The target here was an orphan protein from the bacterial family Vibrionaceae, and the sequence shown may be only one domain of it. The binder was a nanobody, a single antibody domain that meets its target mainly through three loops, CDR1, CDR2 and CDR3. Everything that follows about structure or binding was computed, not measured at the bench.

Target sequence: MGSAATVPEEMKLNVICRLEPGCLGPEGASKIDDFCQYILDEMNALNSGFISLAVVPRNDKSLPEMQFNMSGRKLTRDQAGKYLEKFDKSIDDFEGELEGKLEVLIDKFMGY

Starting binder sequence: EVQLVESGGGLVQAGGSLRLSCVASGITSRPFILAWYRQPPGNERDWVATILGGDTSYADSVKGRFTVSRDNAKNTLYLQMNSLEPEDTATYYCWDFDHEIWGQGTLVTVSS

The two are predicted to dock like this:
């Protein structure tokens, strides 16, 4: 039964979403830190007893836009998907919800 | 109904070794994620090691001394503990993430 599932902290899926500054237009590099701060409360709504989400600027281009960890170890996307299946979530749906929320927040932040 | 039973604990001198076992029964599917935790006397339960598929992770305090492994045919999770120190004294528990259950624990006492 997964509807209020809570796991020990080390067993949570840690999701790091790194945002390219270009998502905020040509001046994105100067805005990305403020944007990531602006969206904190909305992104916290995606946290749960089994997911810990961080949305940060992608300052190091060698790092991926989406990274999954557990117990201090990097997971593949397939492994993260298997994890989420135990809580009746698909990784595609999770990523889509995240992208959708980010699109709305970008529009609000930019005044569109 | 899934149950986990740890065994292999006991009294050992510092520098010694022990191998803990965690046997699962009532399993209908092979666990994806298994972990060891320990609770020192009078303290909170601490993470020790995780095995996820074939990948392993360790707390800094046990790296290089402890090895987690599994035997899928026997539904058994192992913790090989070498170079034991008095600070390793604790009740050791296995955790099956997939079925969300803890074992009963097995006591390890390391004397100086």
């Amino acid at each position: 039964m997964g509807s209020a599932a809570t796991v020990p902290e080390e067993m949570k899926l840690n999701v790091i979403c790194r945002l390219e500054p270009g998502c905020l237009g040509p001046e994105g590099a100067s805005k990305i830190d403020d944007f990531c701060q602006y969206i904190l409360d909305e992104m916290n709504a995606l946290n749960s007893g089994f997911i810990s989400l961080a949305v940060v600027p992608r300052n190091d281009k060698s790092l991926p836009e989406m990274q999954f960890n557990m117990s201090g170890r990097k997971l593949t996307r397939d492994q993260a998907g298997k994890y989420l299946e135990k809580f009746d979530k698909s990784i595609d749906d999770f990523e889509g919800e995240l992208e959708g929320k980010l699109e709305v927040l970008i529009d609000k932040f930019m005044g569109y | 109904e899934v149950q986990l039973v740890e065994s292999g604990g006991g009294l050992v001198q510092a520098g010694g070794s022990l191998r803990l076992s965690c046997v699962a029964s009532g399993i209908t599917s092979r666990p994806f994620i298994l972990a060891w935790y320990r609770q020192p006397p009078g303290n909170e339960r601490d993470w020790v090691a995780t095995i996820l598929g074939g990948d392993t992770s360790y707390a800094d305090s046990v790296k290089g001394r402890f090895t987690v492994s599994r035997d899928n045919a026997k539904n058994t999770l192992y913790l090989q503990m070498n170079s034991l120190e008095p600070e390793d004294t604790a009740t050791y528990y296995c955790w099956d993430f997939d079925h969300e259950i803890w074992g009963q624990g097995t006591l390890v006492t390391v004397s100086s």

The site combined helices and loops. Glu10, Met11, Gln79, Lys82, Tyr83, Lys86 and Phe87 of the target lay in helices, while its Ala4, Val7, Pro8, Met70, Ser71, Arg73 and Leu75 lay in loops. That made a surface with greasy patches, several positive charges, and polar groups between them. Residues were numbered sequentially along each chain. For the starting binder, the model gave no placement on this surface that could be trusted, so its contacts could not be described. Each variant below was compared with the parent sequence, meaning the best design up to that point.

The first variant put arginine in place of Ser57, in the binder's CDR2, and it ranked lower than the parent sequence in the predictions. Neither version had a reliable modelled placement, so there were no contacts with which to explain the drop. The binder kept Ser57.

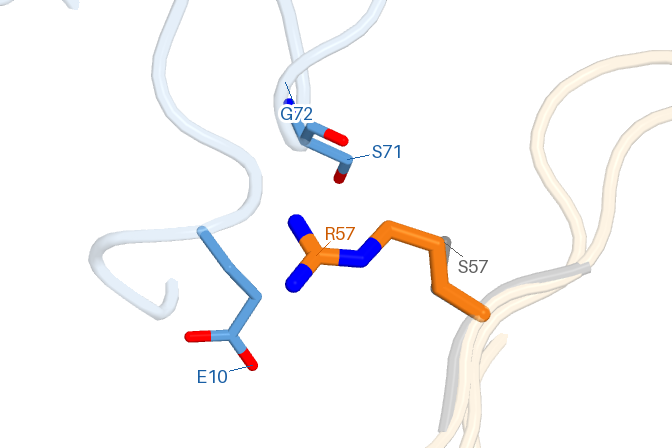
Arginine in place of Ser57, with the old side chain in gray, the new one in orange and the target's Glu10, Ser71 and Gly72 in blue; the old binder is laid onto the new pose. These views use one predicted model apiece and draw its polar contacts as dashes; some don't hold up in repeat predictions, and the text doesn't count them.

Next came arginine in place of Glu100, in CDR3, and the modelled interaction got far stronger. How Glu100 had sat was unknown, but the variant had a placement that could be read. In it, the side chain of Arg100 hydrogen-bonded to the backbone of the target's Ala4 and Lys86 and lay against its Phe87. A likely reason is that arginine is long and rich in hydrogen-bonding groups, so it could reach the exposed backbone. This mutation was carried forward.

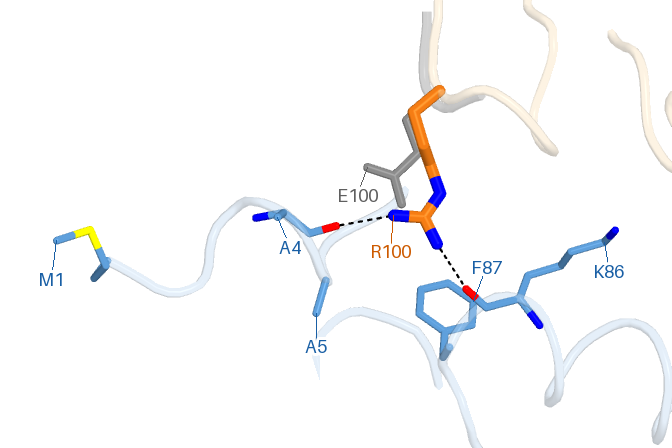
Arginine in place of Glu100, near the target's Met1, Ala4, Ala5, Lys86 and Phe87.

With Arg100 in the parent sequence, position 57 came up again, this time with glycine in place of Ser57. The variant ranked far lower. In the parent, the serine side chain had hydrogen-bonded to the backbone of the target's Ser71 and rested against that residue. Glycine kept only faint contact with the target's Ser71 and Arg73. Glycine has no side chain to make such a bond, which probably accounts for much of the loss. Ser57 stayed.

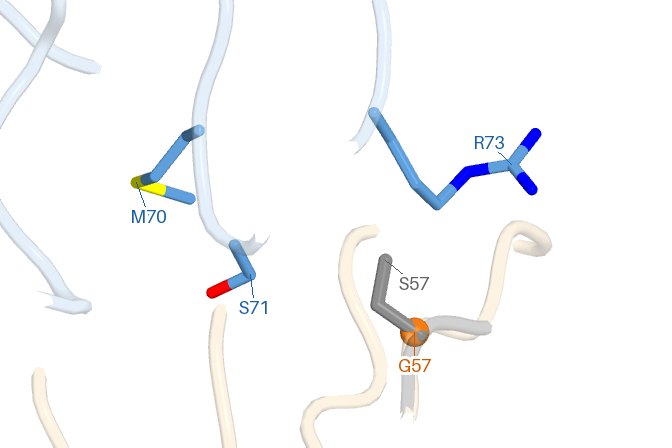
Glycine in place of Ser57, near the target's Met70, Ser71 and Arg73.

In CDR1, serine in place of Phe32 weakened the modelled interaction. Phe32 had lain across the target's Gln79 and Lys82. Ser32 gave up both contacts and made a hydrogen bond to the target's Lys86 instead, while Leu52, elsewhere in the binder, lost its contact with Gln79. The small serine presumably covered too little surface for its one new bond to make up the difference. Phe32 was retained.

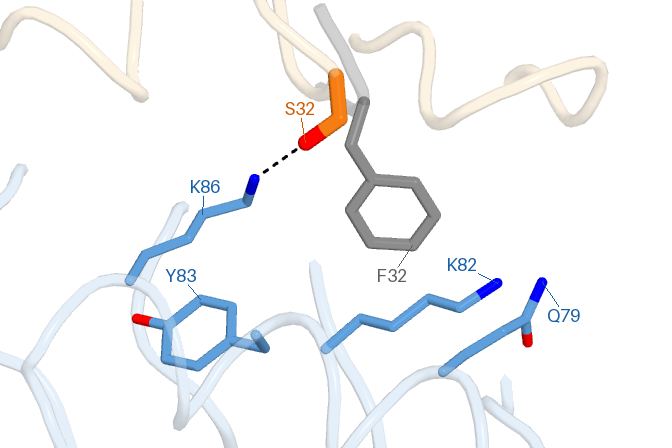
Serine in place of Phe32, near the target's Gln79, Lys82, Tyr83 and Lys86.

Lysine in place of Leu52, in CDR2, ranked far lower. Leu52 had nestled against the target's Met70, Leu75 and Gln79, and with lysine there the model no longer gave a dependable placement. The inference is that a charged side chain was a poor match for a spot lined largely by the greasy Met70 and Leu75. The parent sequence was unchanged.

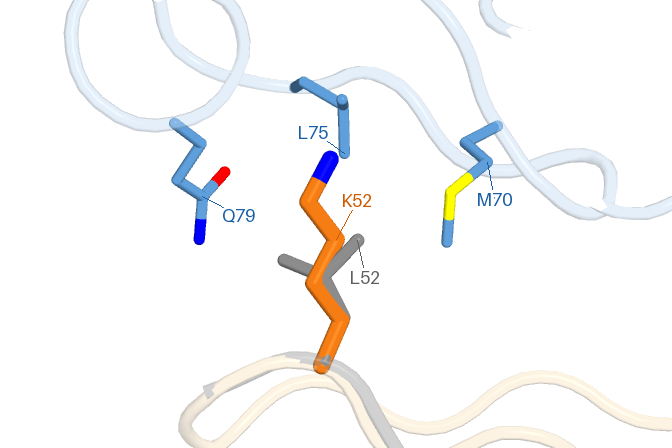
Lysine in place of Leu52, laid onto the earlier design's pose, near the target's Met70, Leu75 and Gln79.

Then tyrosine replaced Phe97, in CDR3, and the predicted ranking fell a long way. Phe97 had touched the target's Val7, Met11, Tyr83, Lys86 and Phe87, a mostly nonpolar set of neighbors. Tyrosine differs from phenylalanine by a single hydroxyl group, yet the model lost its confident placement. That polar group may have been unwelcome in such greasy surroundings. Phe97 remained.

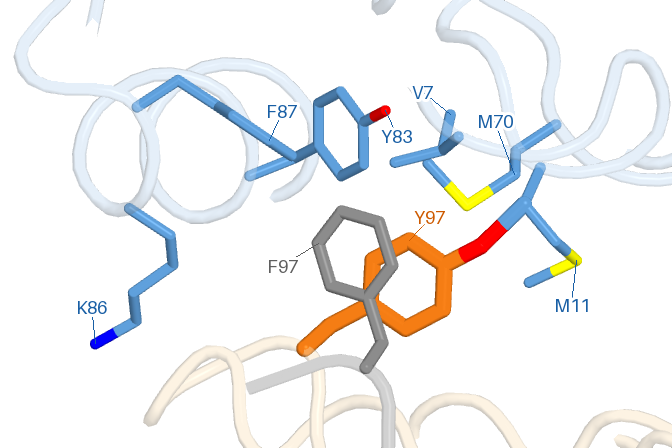
Tyrosine in place of Phe97, near the target's Val7, Met11, Met70, Tyr83, Lys86 and Phe87.

Isoleucine in place of Leu52 left the ranking about where it was. Ile52 still sat against the target's Met70 and Leu75, though it no longer touched Gln79. Both side chains are nonpolar and equal in size, which fits the near tie and also fits the poor result with lysine. The parent sequence kept Leu52.

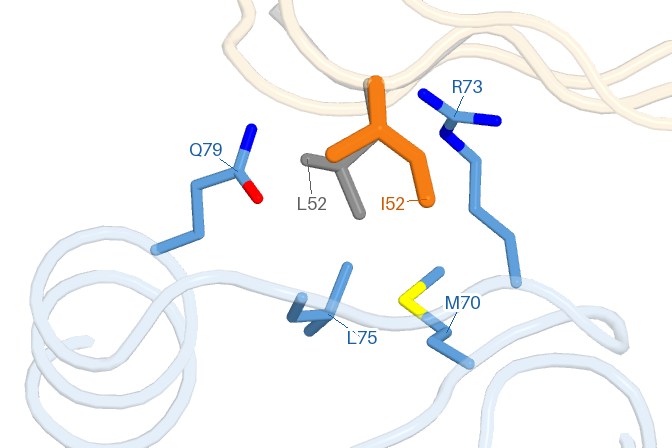
Isoleucine in place of Leu52, near the target's Met70, Arg73, Leu75 and Gln79.

At position 97 again, leucine in place of Phe97 ranked higher than the parent sequence. Leu97 kept the contacts with the target's Met11, Tyr83, Lys86 and Phe87 but lost the one with Val7. Elsewhere, the binder's Tyr37 gained contact with the target's Glu10, and its Ile33 lost contact with Met11. This roughly even exchange doesn't explain the gain. Still, leucine is as nonpolar as the site seemed to ask for, and Leu97 joined the parent sequence.

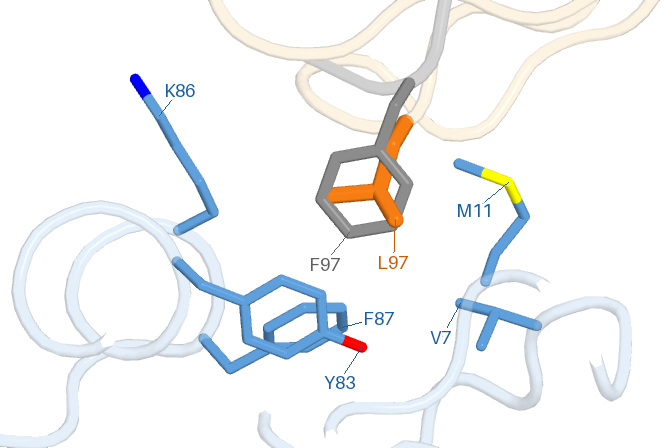
Leucine in place of Phe97, near the target's Val7, Met11, Tyr83, Lys86 and Phe87.

Serine in place of Thr50, in CDR2, made the modelled interaction far weaker. Thr50 had both hydrogen-bonded to and leaned on the target's Ser71. Ser50 lost that bond and only grazed Met11 and Ser71. Two other contacts went as well: Tyr37 with the target's Glu10, and the hydrogen bond from Ser57 to the backbone of Ser71. Serine keeps the hydroxyl but lacks threonine's methyl group, so the missing bulk may have loosened the fit here. Thr50 stayed in place.

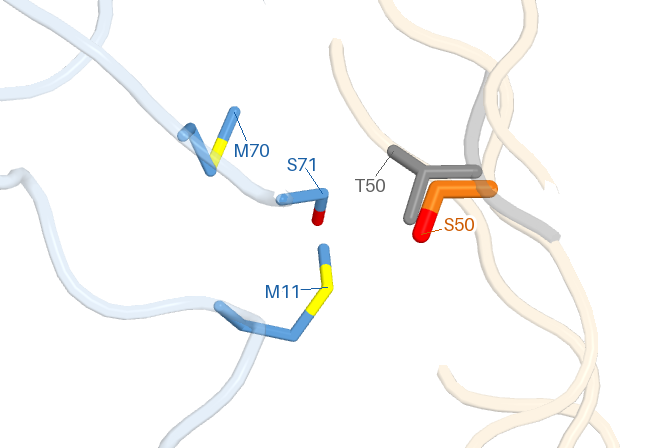
Serine in place of Thr50, near the target's Met11, Met70 and Ser71.

The next variant had alanine in place of Asp55, also in CDR2, and it ranked lower. Asp55 had formed a salt bridge with the target's Arg73 and a hydrogen bond to its Gln79. Ala55 still touched Arg73 but could make neither interaction. Losing a negative charge beside a positive one is the probable reason. The parent sequence kept Asp55.

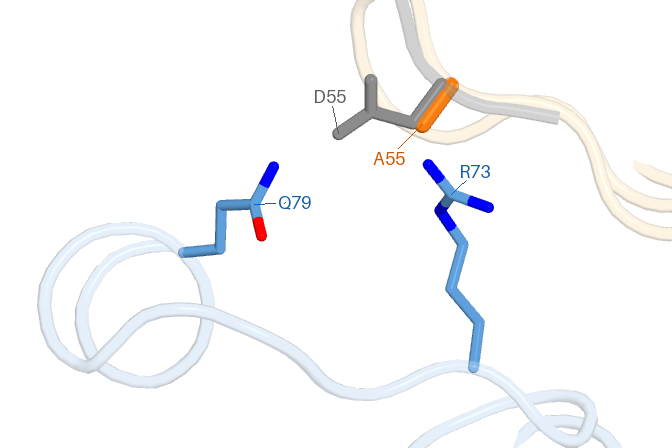
Alanine in place of Asp55, near the target's Arg73 and Gln79.

Two mutations then arrived together, valine in place of Ile33 in CDR1 and glutamate in place of Gly53 in CDR2, and the pair ranked higher. Ile33 had touched the target's Met70 and Tyr83, while Val33 kept only Met70. Gly53 had made no steady contact, whereas Glu53 hydrogen-bonded to the target's Gln79 and formed a salt bridge with its Lys82. Around them, Phe32 gained contact with the target's Tyr83 and Lys86, and the backbone of Thr56 gained a hydrogen bond to Arg73. Leu97 lost contact with Met11 and Lys86. The new negative charge beside Lys82 is a plausible contributor, but the two mutations were never separated, so neither can be given the credit. Both were carried forward.

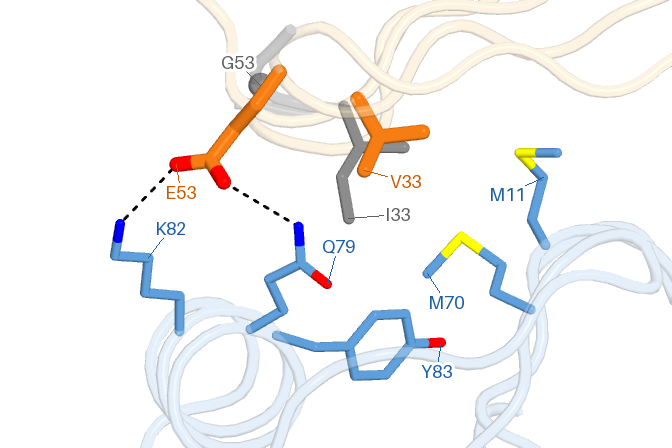
Valine in place of Ile33 and glutamate in place of Gly53, near the target's Met11, Met70, Gln79, Lys82 and Tyr83.

Proline in place of Arg30, in CDR1, scarcely moved the ranking. Neither residue had a lasting contact with the target, which fits the result. The one recorded change was elsewhere, where Ser57 now also rested against the target's Ser71. Arg30 was kept.

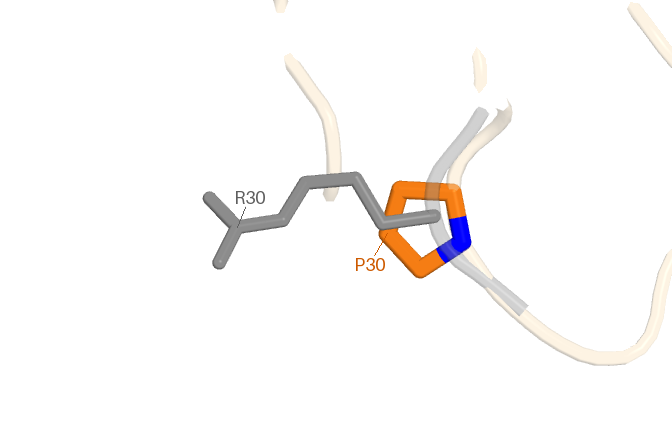
Proline in place of Arg30, with no target residue close enough to be drawn.

Serine in place of Thr56, in CDR2, ranked level with the parent sequence. Before and after, this residue made the same hydrogen bond to the target's Arg73, and made it through its own backbone. That probably explains why the change of side chain mattered so little. Thr56 stayed.

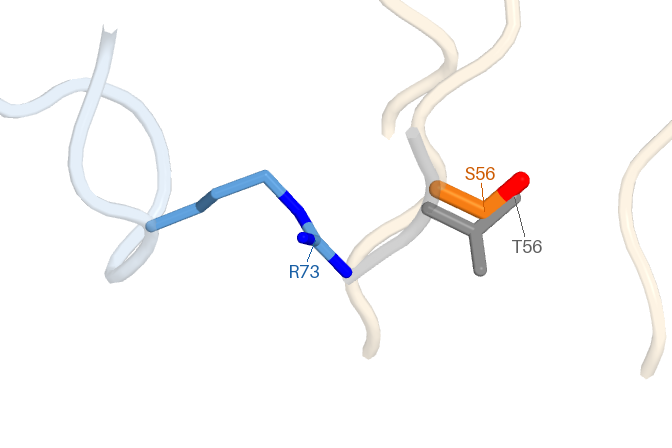
Serine in place of Thr56, near the target's Arg73.

Methionine in place of Leu34, in CDR1, was another near tie. Neither side chain made steady contact with the target, and both are nonpolar, so little change would be expected. Leu34 stayed.

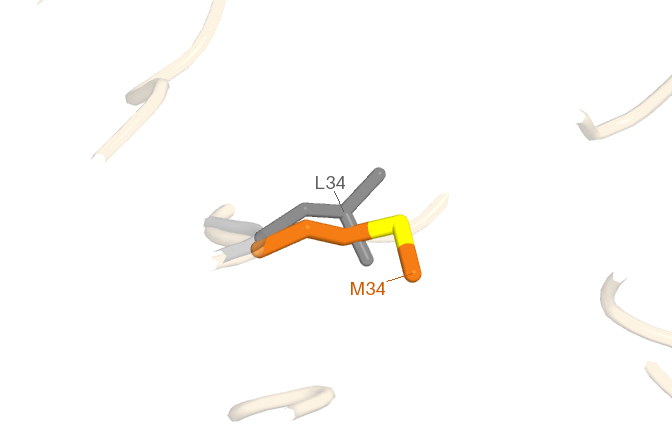
Methionine in place of Leu34, with no target residue close enough to be drawn.

Histidine in place of Arg100 weakened the modelled interaction. Arg100 had hydrogen-bonded to the backbone of the target's Ala4 and Lys86 and touched its Val7 and Phe87. His100 kept only the contact with Phe87, although Ser57 gained one with the target's Ser71. Histidine is shorter than arginine and may not have reached the same backbone groups. Arg100 remained.

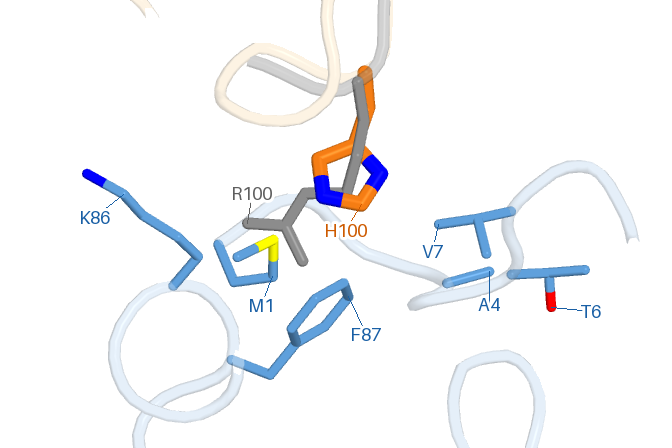
Histidine in place of Arg100, near the target's Met1, Ala4, Thr6, Val7, Lys86 and Phe87.

Another pair followed, tyrosine in place of Phe32 and isoleucine in place of Thr56, and together they ranked about the same as the parent sequence. Tyr32 still lay against the target's Lys82, Tyr83 and Lys86, and its side chain hydrogen-bonded to the backbone of Gln79, which Phe32 had merely touched. Ile56 kept the backbone hydrogen bond to Arg73. Ser57 exchanged its bond to the backbone of Ser71 for one to Arg73. Tyrosine kept the aromatic ring, which may be why so much of the contact survived, but the pair could have hidden small opposing effects. Neither mutation was adopted.

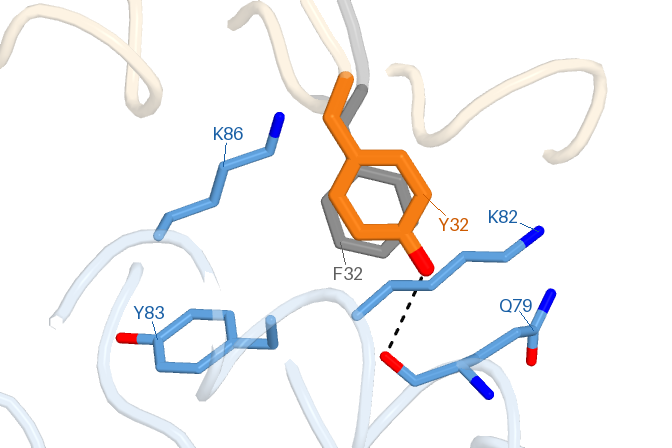
Tyrosine in place of Phe32, near the target's Gln79, Lys82, Tyr83 and Lys86.

That ended the series. The best design was the parent sequence as it then stood, with Arg100, Leu97, Val33 and Glu53, and it ranked far higher than the starting binder in the predictions.

Best binder sequence: EVQLVESGGGLVQAGGSLRLSCVASGITSRPFVLAWYRQPPGNERDWVATILEGDTSYADSVKGRFTVSRDNAKNTLYLQMNSLEPEDTATYYCWDLDHRIWGQGTLVTVSS

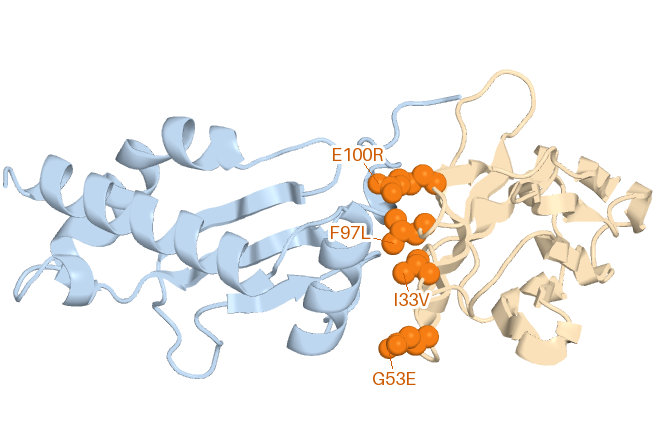
The whole complex, with the target in pale blue, the binder in pale orange, and the side chains that differ from the starting binder as orange spheres.

So what did this target want from a binder? At position 100 the predictions favored arginine, long enough to hydrogen-bond to the backbone of the target's Ala4 and Lys86; glutamate and histidine both ranked lower. At 97 and 52 they favored purely nonpolar side chains. Leucine did best at 97, leucine and isoleucine were equals at 52, and tyrosine at 97 or lysine at 52 was costly.

The target's positive charges favored acidic partners. Asp55 answered Arg73, and Glu53 answered Lys82, though Glu53 was only ever tested together with Val33. Around the target's Ser71, the fit was exacting: threonine was preferred at 50, and serine at 57 over glycine and, in the less certain early comparison, arginine. Position 32 called for a broad aromatic side chain, with phenylalanine well supported and tyrosine apparently acceptable, though tested only alongside Ile56.

Positions 30, 34 and 56 tolerated the changes tried, so they offered little to gain. Trp95, Asp98, Tyr37 and Trp47 of the binder also touched the target in the best model, but they were never varied, so their importance remained open. The predictions therefore favored keeping the greasy contacts greasy, placing acids opposite the target's Arg73 and Lys82, and avoiding the loss of small, well-fitted polar groups beside Ser71.